Designing a minibinder against an anti-sigma factor antagonist

The target is an anti-sigma factor antagonist, with this sequence: MKYTVEKTEKYVLFQLHEEKLTSITAPDLKTELVTLNAEGFNNIILNMTDVKYADSSGLSSILIGNRVCNNSGGLFVMCNVNDHVMKLLKISQLDTILTLLPTVEEGIDAVFLHEIQGDLEDEESAE

The starting binder is: HKKSLKELEEELKDEFYEVILEVIVDKVEKMEEDDEEEEESLKKLWNDMQDEFEDIVEEYRENGDGSFVDFLKKKLKNR

Backbone model:
Amino acid sequence: MKYTVEKTEKYVLFQLHEEKLTSITAPDLKTELVTLNAEGFNNIILNMTDVKYADSSGLSSILIGNRVCNNSGGLFVMCNVNDHVMKLLKISQLDTILTLLPTVEEGIDAVFLHEIQGDLEDEESAE
Amino acid sequence: HKKSLKELEEELKDEFYEVILEVIVDKVEKMEEDDEEEEESLKKLWNDMQDEFEDIVEEYRENGDGSFVDFLKKKLKNR
């Protein structure tokens, strides 16, 4: 699976360089997302710029990535999703579960906003 | 301990989503552009399966033989 990963203090920017997210590539994506979360990266921005097609395996791996980020208190963001993949998400109503934003910059903004909200909640619970 | 129904639902959720998504993706690939009737039909299928998920898992626990994936595919075929 071809991809680029940029790790920052607050998020991982994960860019897929595959045109097809199918049963061939989806297990590798799932493994990478779960591994990044296990390493302590709770906020992942998945950049879908190069992705033209996804099947059920691909969508399932995305859902698993979303679940592991949310379970750790983080945010999973998808950016630059094309019209075909967006249609699949909307028909399966996964657009109500996933955080979908047009650009990576907006994804980064959403991560920082999510972190501010989490910090305010933690202050109430005492450290 | 036997697993609670809720524990089994959490274990089977990913397989459930993947099977339903397989049907949706296949139908979207075969449908005409701007086929609003088929799009609404697929959204209804998704919603109906989500509403039925707990009952399907309970039926699988009580009467299922073999894998949950095969059980679920059989139920989809009979719709």

Nothing here is measured in a lab: all structures and effects on binding are computed predictions.

Round 1. D14W+I24W changes two positions on the binder's first helix. Asp14 lies against the target's Ile64 and forms a salt bridge with its Arg67, while Ile24 rests on target Ile91 and Ser92. The way I see it, the pair is a large predicted loss for binding. The variant has no reliably modelled placement on the target. Tryptophan may be too bulky at either site, and the starting design remains the incumbent.

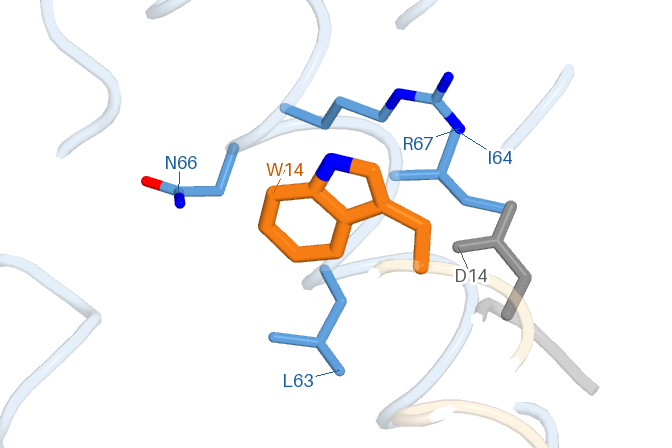
D14W near target Leu63, Ile64, Asn66 and Arg67, with the old side chain gray, the new one orange and the target's residues blue. These views use one predicted model apiece and draw its polar contacts as dashes; some don't hold up in repeat predictions, and the text doesn't count them.

Round 2. In E22D+N47S+E54P, binder Glu22 starts out grazing target Ser56, Asn47 on the second helix hydrogen-bonds to target Gln93, and Glu54 has no lasting contact. The variant is predicted to bind about as tightly as the incumbent, which stays. Asp22 now hydrogen-bonds to Ser56, Ser47 hardly reaches Gln93, and Pro54 stays clear of the target. The gain and loss may cancel, or neither may matter much.

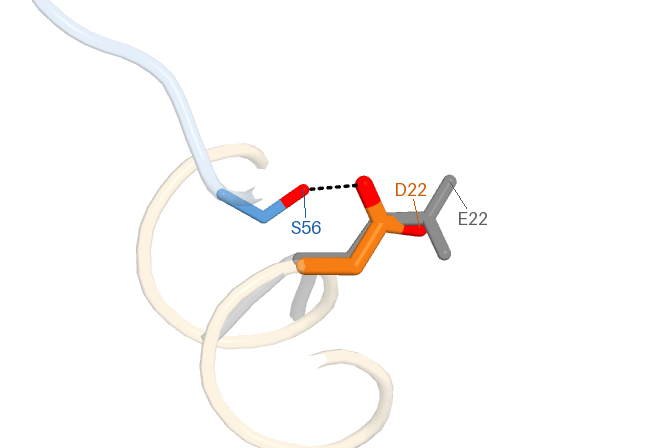
E22D beside target Ser56.

Round 3. E15D+Y17L+E39K replaces Glu15, which is off the interface, Tyr17, which leans on target Leu63, and Glu39, which touches target Ile91 and forms a salt bridge with target Lys87. Predicted affinity holds, and the incumbent is unchanged. Asp15 makes no contact, Leu17 only brushes Leu63, and Lys39 keeps Ile91 but loses Lys87. Apparently neither the aromatic ring nor that salt bridge is essential.

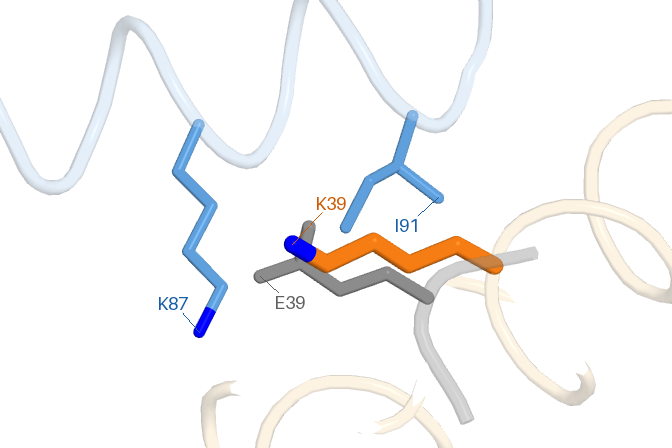
E39K with target Lys87 and Ile91.

Round 4. Next is E18K+E29G+K43T. Binder Glu18 sits against target Ser56 and Ser60 and hydrogen-bonds to Ser57, Glu29 hydrogen-bonds to target Tyr53, and Lys43 lies along target Ile91. Under these mutations, modelled affinity moves downward, so they are dropped. Lys18 touches only Ser57, Gly29 loses Tyr53, Thr43 skims the surface, and binder Asn47 loses its bond to target Gln93. The lost polar contacts are a plausible cause, as is glycine's tendency to loosen a helix.

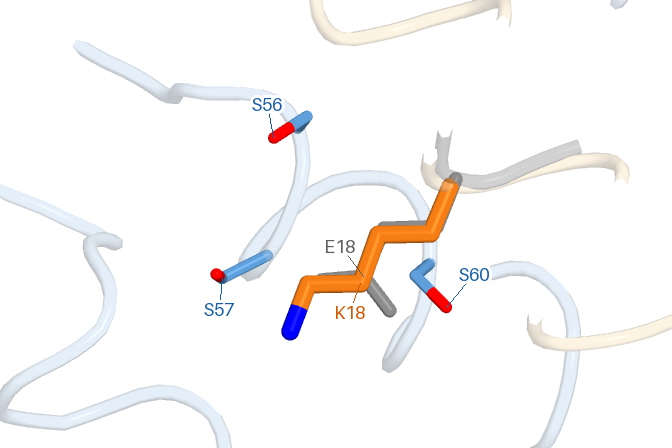
E18K with target Ser56, Ser57 and Ser60.

Round 5. L21A+V25A+E39N alters Leu21, nestled among target Ser56, Leu59 and Leu94, Val25, set against target Asp55 and Leu88, and Glu39, beside target Lys87 and Ile91. Predicted recognition of the target is far poorer, and the incumbent stands. No dependable bound structure emerges. Since position 39 tolerated lysine, I suspect the alanines, which remove much of the hydrophobic surface this helix offers the target.

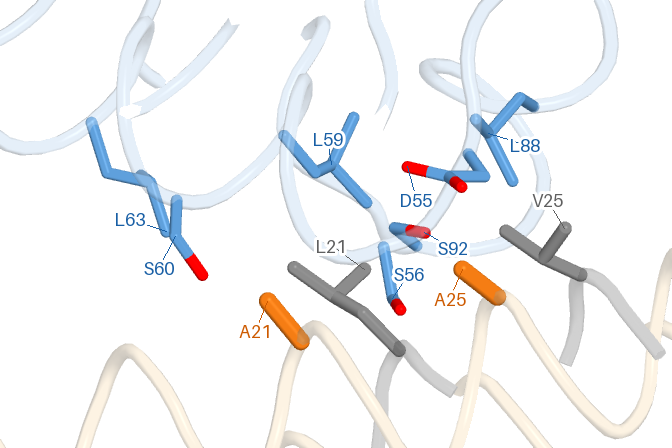
L21A and V25A with target Asp55, Ser56, Leu59, Leu63 and Leu88.

Round 6. I20K+E22D combines a change at binder Ile20, which has no steady contact, with another try at Glu22, at the edge of target Ser56. The predicted verdict is an improved binder, and it becomes the incumbent. Asp22 hydrogen-bonds to Ser56, and Lys20 stays off the target. Binder Tyr17 and Lys43 pick up target Leu94 and Lys90, respectively, while Asp14 loses target Ile64 and Arg67, and Glu18 its bond to target Ser57. The shorter acid may suit the serine hydroxyl, but it brought no net gain in round 2, so it cannot take sole credit.

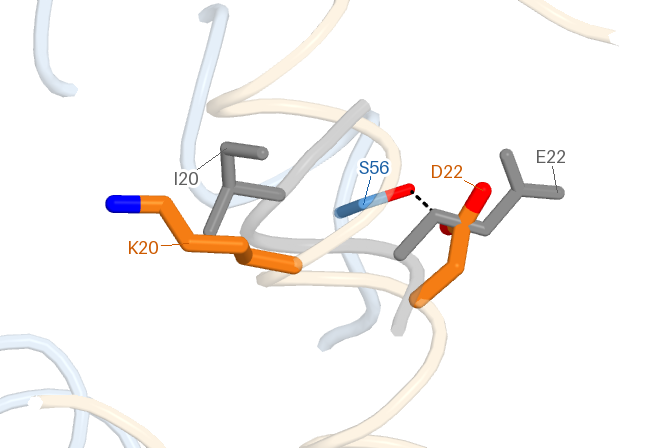
E22D and I20K, with target Ser56.

Round 7. D22E+E33K+E39Q reverts Asp22, the partner of target Ser56, and changes loop residue Glu33, just within reach of target Lys87, and Glu39, which touches Lys87 and Ile91. I read this as a predicted loss for binding, and it is discarded. Glu22 gives up the hydrogen bond, while Lys33 and Gln39 keep their predecessors' contacts. Binder Tyr17 loses target Leu94, though Glu29 regains target Tyr53. Besides the missing bond, removing negative charge near Lys87 may hurt.

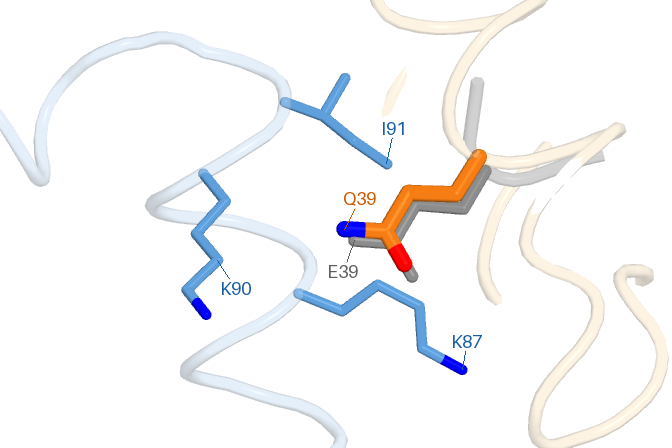
E39Q with target Lys87, Lys90 and Ile91.

Round 8. V25I+N47S enlarges Val25, which meets target Asp55 and Leu88, and shortens Asn47, the hydrogen-bond partner of target Gln93. The complex is predicted to be weaker than the incumbent's, so neither mutation is kept. Ile25 adds a contact with target Ser56, and Ser47 loses touch with the target. N47S was tolerated in round 2, which points tentatively to isoleucine crowding a valine-sized site.

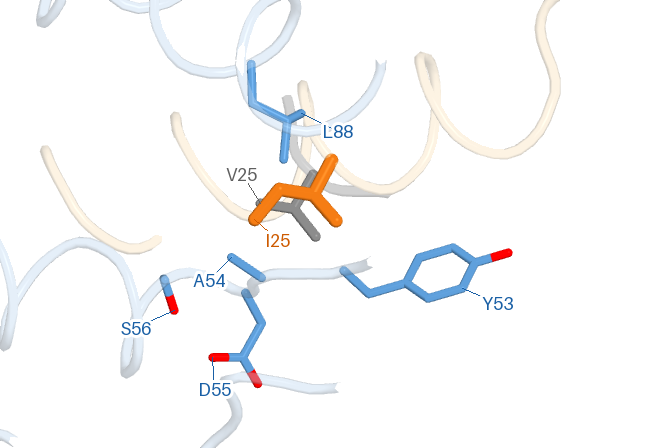
V25I with target Tyr53, Asp55, Ser56 and Leu88.

Round 9. E18V+L21W+I24L works along the first helix, where Glu18 now only brushes target Ser56, Leu21 touches Ser56 and Leu59, and Ile24 touches target Ile91. As a result, predicted affinity decreases sharply, and the incumbent stays. Val18 meets Ser56, and Leu24 adds target Leu88. Trp21 spreads from Asp55 to Leu94 on the target and hydrogen-bonds to the backbone of Ala54 and Asp55. Broader contact need not mean a better fit: the big ring may shift the helix, and binder Tyr17, Lys43 and Trp46 all lose contacts.

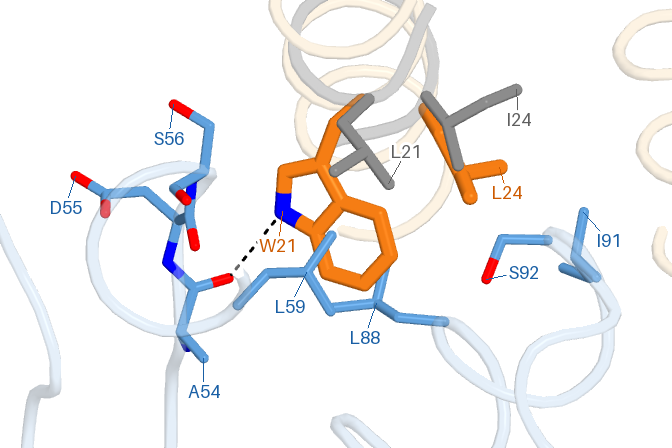
L21W and I24L with target Ala54, Asp55, Ser56, Leu59, Leu88, Ile91 and Ser92.

Round 10. E10Q+Y17T changes Glu10, which has no regular partner, and Tyr17, which covers target Leu63 and Leu94. Computed affinity moves upward, giving a new incumbent. Gln10 reaches target Arg67, while Thr17 only grazes Leu63. Binder Asp14 recovers its salt bridge to Arg67 and Glu18 settles against target Ser56 and Ser60, though Lys43 loses target Lys90. This end of the helix seems to sit better, but either mutation could be responsible.

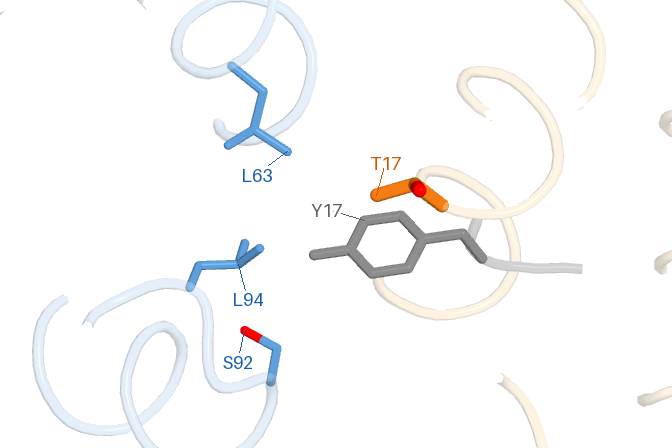
Y17T with target Leu63, Ser92 and Leu94.

Round 11. T17F+L21T redistributes bulk between Thr17, in faint contact with target Leu63, and Leu21, against target Ser56, Leu59 and Leu94. Recognition of the target is predicted to be intact but no better, so the incumbent stays. Phe17 reaches Leu59, Leu63, Ser92 and Leu94 on the target, while Thr21 keeps Ser56 and Leu59. The ring, one helical turn away, may make up for the hydrophobic cover lost at position 21.

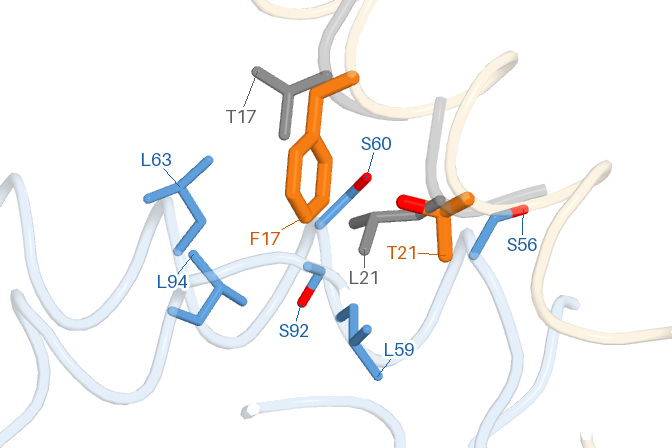
L21T and T17F with target Ser56, Leu59, Leu63, Ser92 and Leu94.

Round 12. V25I+V28Q changes the binder valines that share target Leu88, with Val25 also touching target Asp55. The modelled verdict is an impaired binder, which is set aside. Ile25 keeps the same partners, but Gln28 only skims target His84, Lys87, Leu88 and Ile91, and binder Glu29 loses its packing against target Tyr53. A polar amide is probably a poor cover for Leu88, though Ile25 is again a suspect.

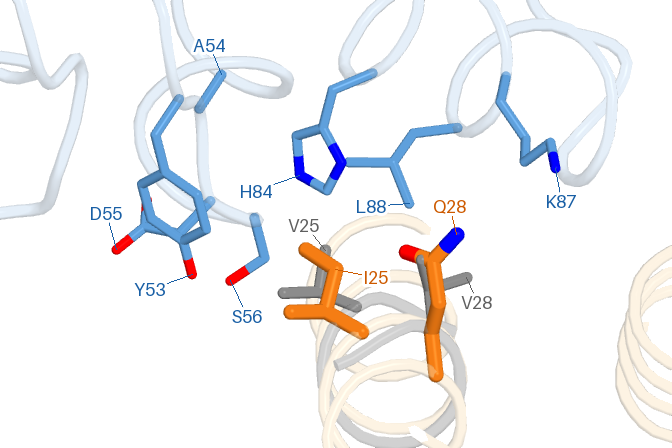
V25I and V28Q with target Tyr53, Asp55, His84, Lys87 and Leu88.

Round 13. V25I+W46N+N47S changes Val25, against target Asp55 and Leu88, and two neighbors on the second helix. Trp46 covers target Ser92 and Gln93 and hydrogen-bonds to the Ser92 backbone, while Asn47 bonds to Gln93. To my eye, this is a large predicted loss, and the incumbent survives. Ile25 adds target Ser56, Asn46 bonds to the target's Ile91 backbone instead, and Ser47 makes no contact. Binder Lys20 gains a bond to the Ser92 backbone, but Gln10, Glu18 and Lys43 lose contacts. Changes on both helices together may unseat the binder.

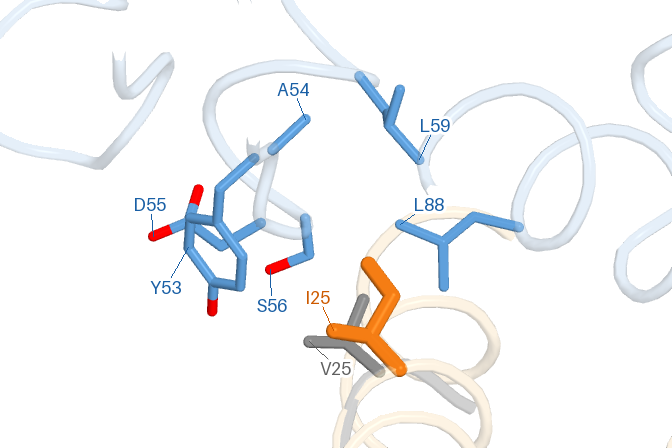
V25I with target Asp55, Ser56, Leu59 and Leu88.

Round 14. D14S+I24R replaces Asp14, the salt-bridge partner of target Arg67, and Ile24, which rests on target Ile91. The variant is predicted to bind far less tightly than the incumbent and is dropped. Its position on the target is too uncertain to read contacts from. Round 6 improved without that salt bridge, so the likelier problem is a long, charged arginine facing a hydrophobic spot.

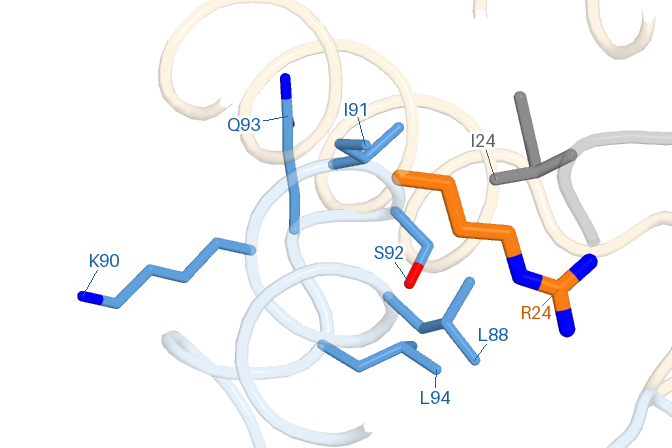
I24R, laid onto the earlier design's pose, with target Leu88, Lys90, Ile91, Ser92 and Leu94.

Round 15. D22Q+V25Y changes Asp22, now only lightly touching target Ser56, and Val25, against target Asp55 and Leu88. Expected affinity decreases, leaving the incumbent in place. Gln22 and Tyr25 keep the same partners, but binder Glu29 again loses its packing against target Tyr53. The contacts explain little, although crowding at position 25 would fit the isoleucine variants too.

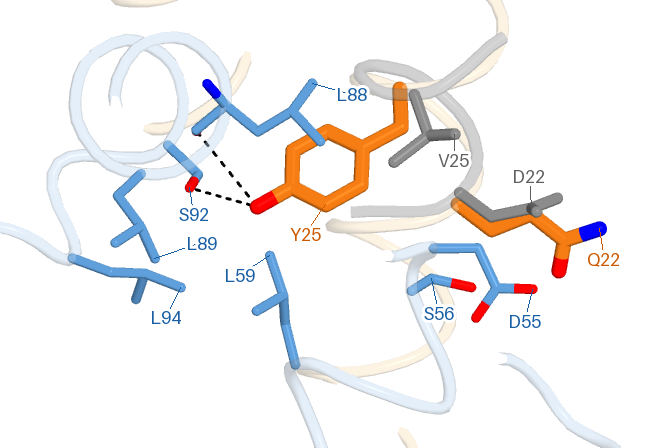
V25Y and D22Q with target Asp55, Ser56, Leu59, Leu88 and Ser92.

Round 16. K3M+W46N+L72A changes Lys3 in a loop and Leu72 on the third helix, both off the interface, along with Trp46, which covers target Ser92 and Gln93 and bonds to the Ser92 backbone. Predicted affinity moves upward, and this becomes the incumbent. Met3 and Ala72 make no contact. Asn46 preserves the Ser92 bond and packing, while binder Asn47 loses its bond to Gln93. Unlike in round 13, the small amide appears to do the ring's main job, but the contacts do not explain the gain.

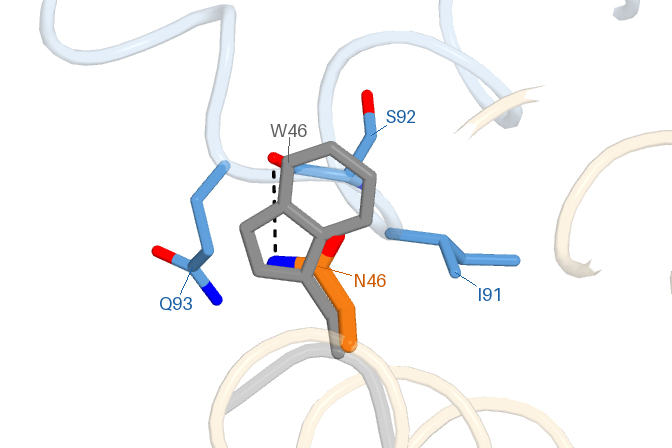
W46N with target Ile91, Ser92 and Gln93.

Round 17. E39L+K43I makes hydrophobic two charged binder residues that both lie against target Ile91. Modelled recognition is about the same, and the incumbent is retained. Leu39 and Ile43 still touch Ile91, and binder Asp34 gains a salt bridge to target Lys87. The carbon stems of glutamate and lysine probably cover Ile91 well enough already.

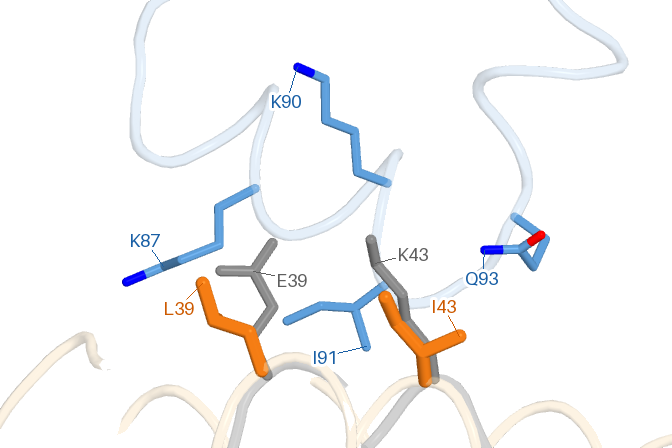
K43I and E39L with target Lys87, Lys90, Ile91 and Gln93.

The best design is the one from round 16, carrying K3M+E10Q+Y17T+I20K+E22D+W46N+L72A. It has a confidently modelled interface and is predicted to bind far better than the start. Its sequence is: HKMSLKELEQELKDEFTEVKLDVIVDKVEKMEEDDEEEEESLKKLNNDMQDEFEDIVEEYRENGDGSFVDFAKKKLKNR

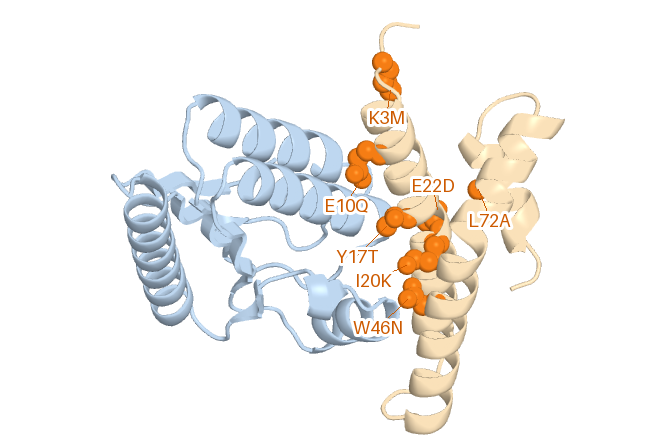
The final complex, with the target pale blue, the binder pale orange and side chains that differ from the start as orange spheres.

So what does this target want? With the caveat that mutations were always tried in groups, the predictions favor modest aliphatic side chains along the binder's first helix: Leu21 against target Leu59 and Leu94, Ile24 against Ile91, and Val25 and Val28 against Leu88. Every variant that changed position 24 or 25 fared worse, even with a close chemical relative. Position 21 tolerated threonine when Phe17 came with it.

Around that core, the predictions favor polar partners: binder Gln10 and Asp14 for target Arg67, Glu18 and Asp22 for the serines at target positions 56, 57 and 60, and Glu29 for target Tyr53. On the second helix, binder positions 39, 42 and 43 cover target Ile91, with charged or hydrophobic side chains both workable at 39 and 43. Position 46 hydrogen-bonds to the target's Ser92 backbone, and neither it nor position 17 needs a ring.

The changes to avoid, on these predictions, are bulky aromatics at binder positions 21, 24 and 25, stripping the core down to alanine, and putting charged or polar groups at 24 and 28.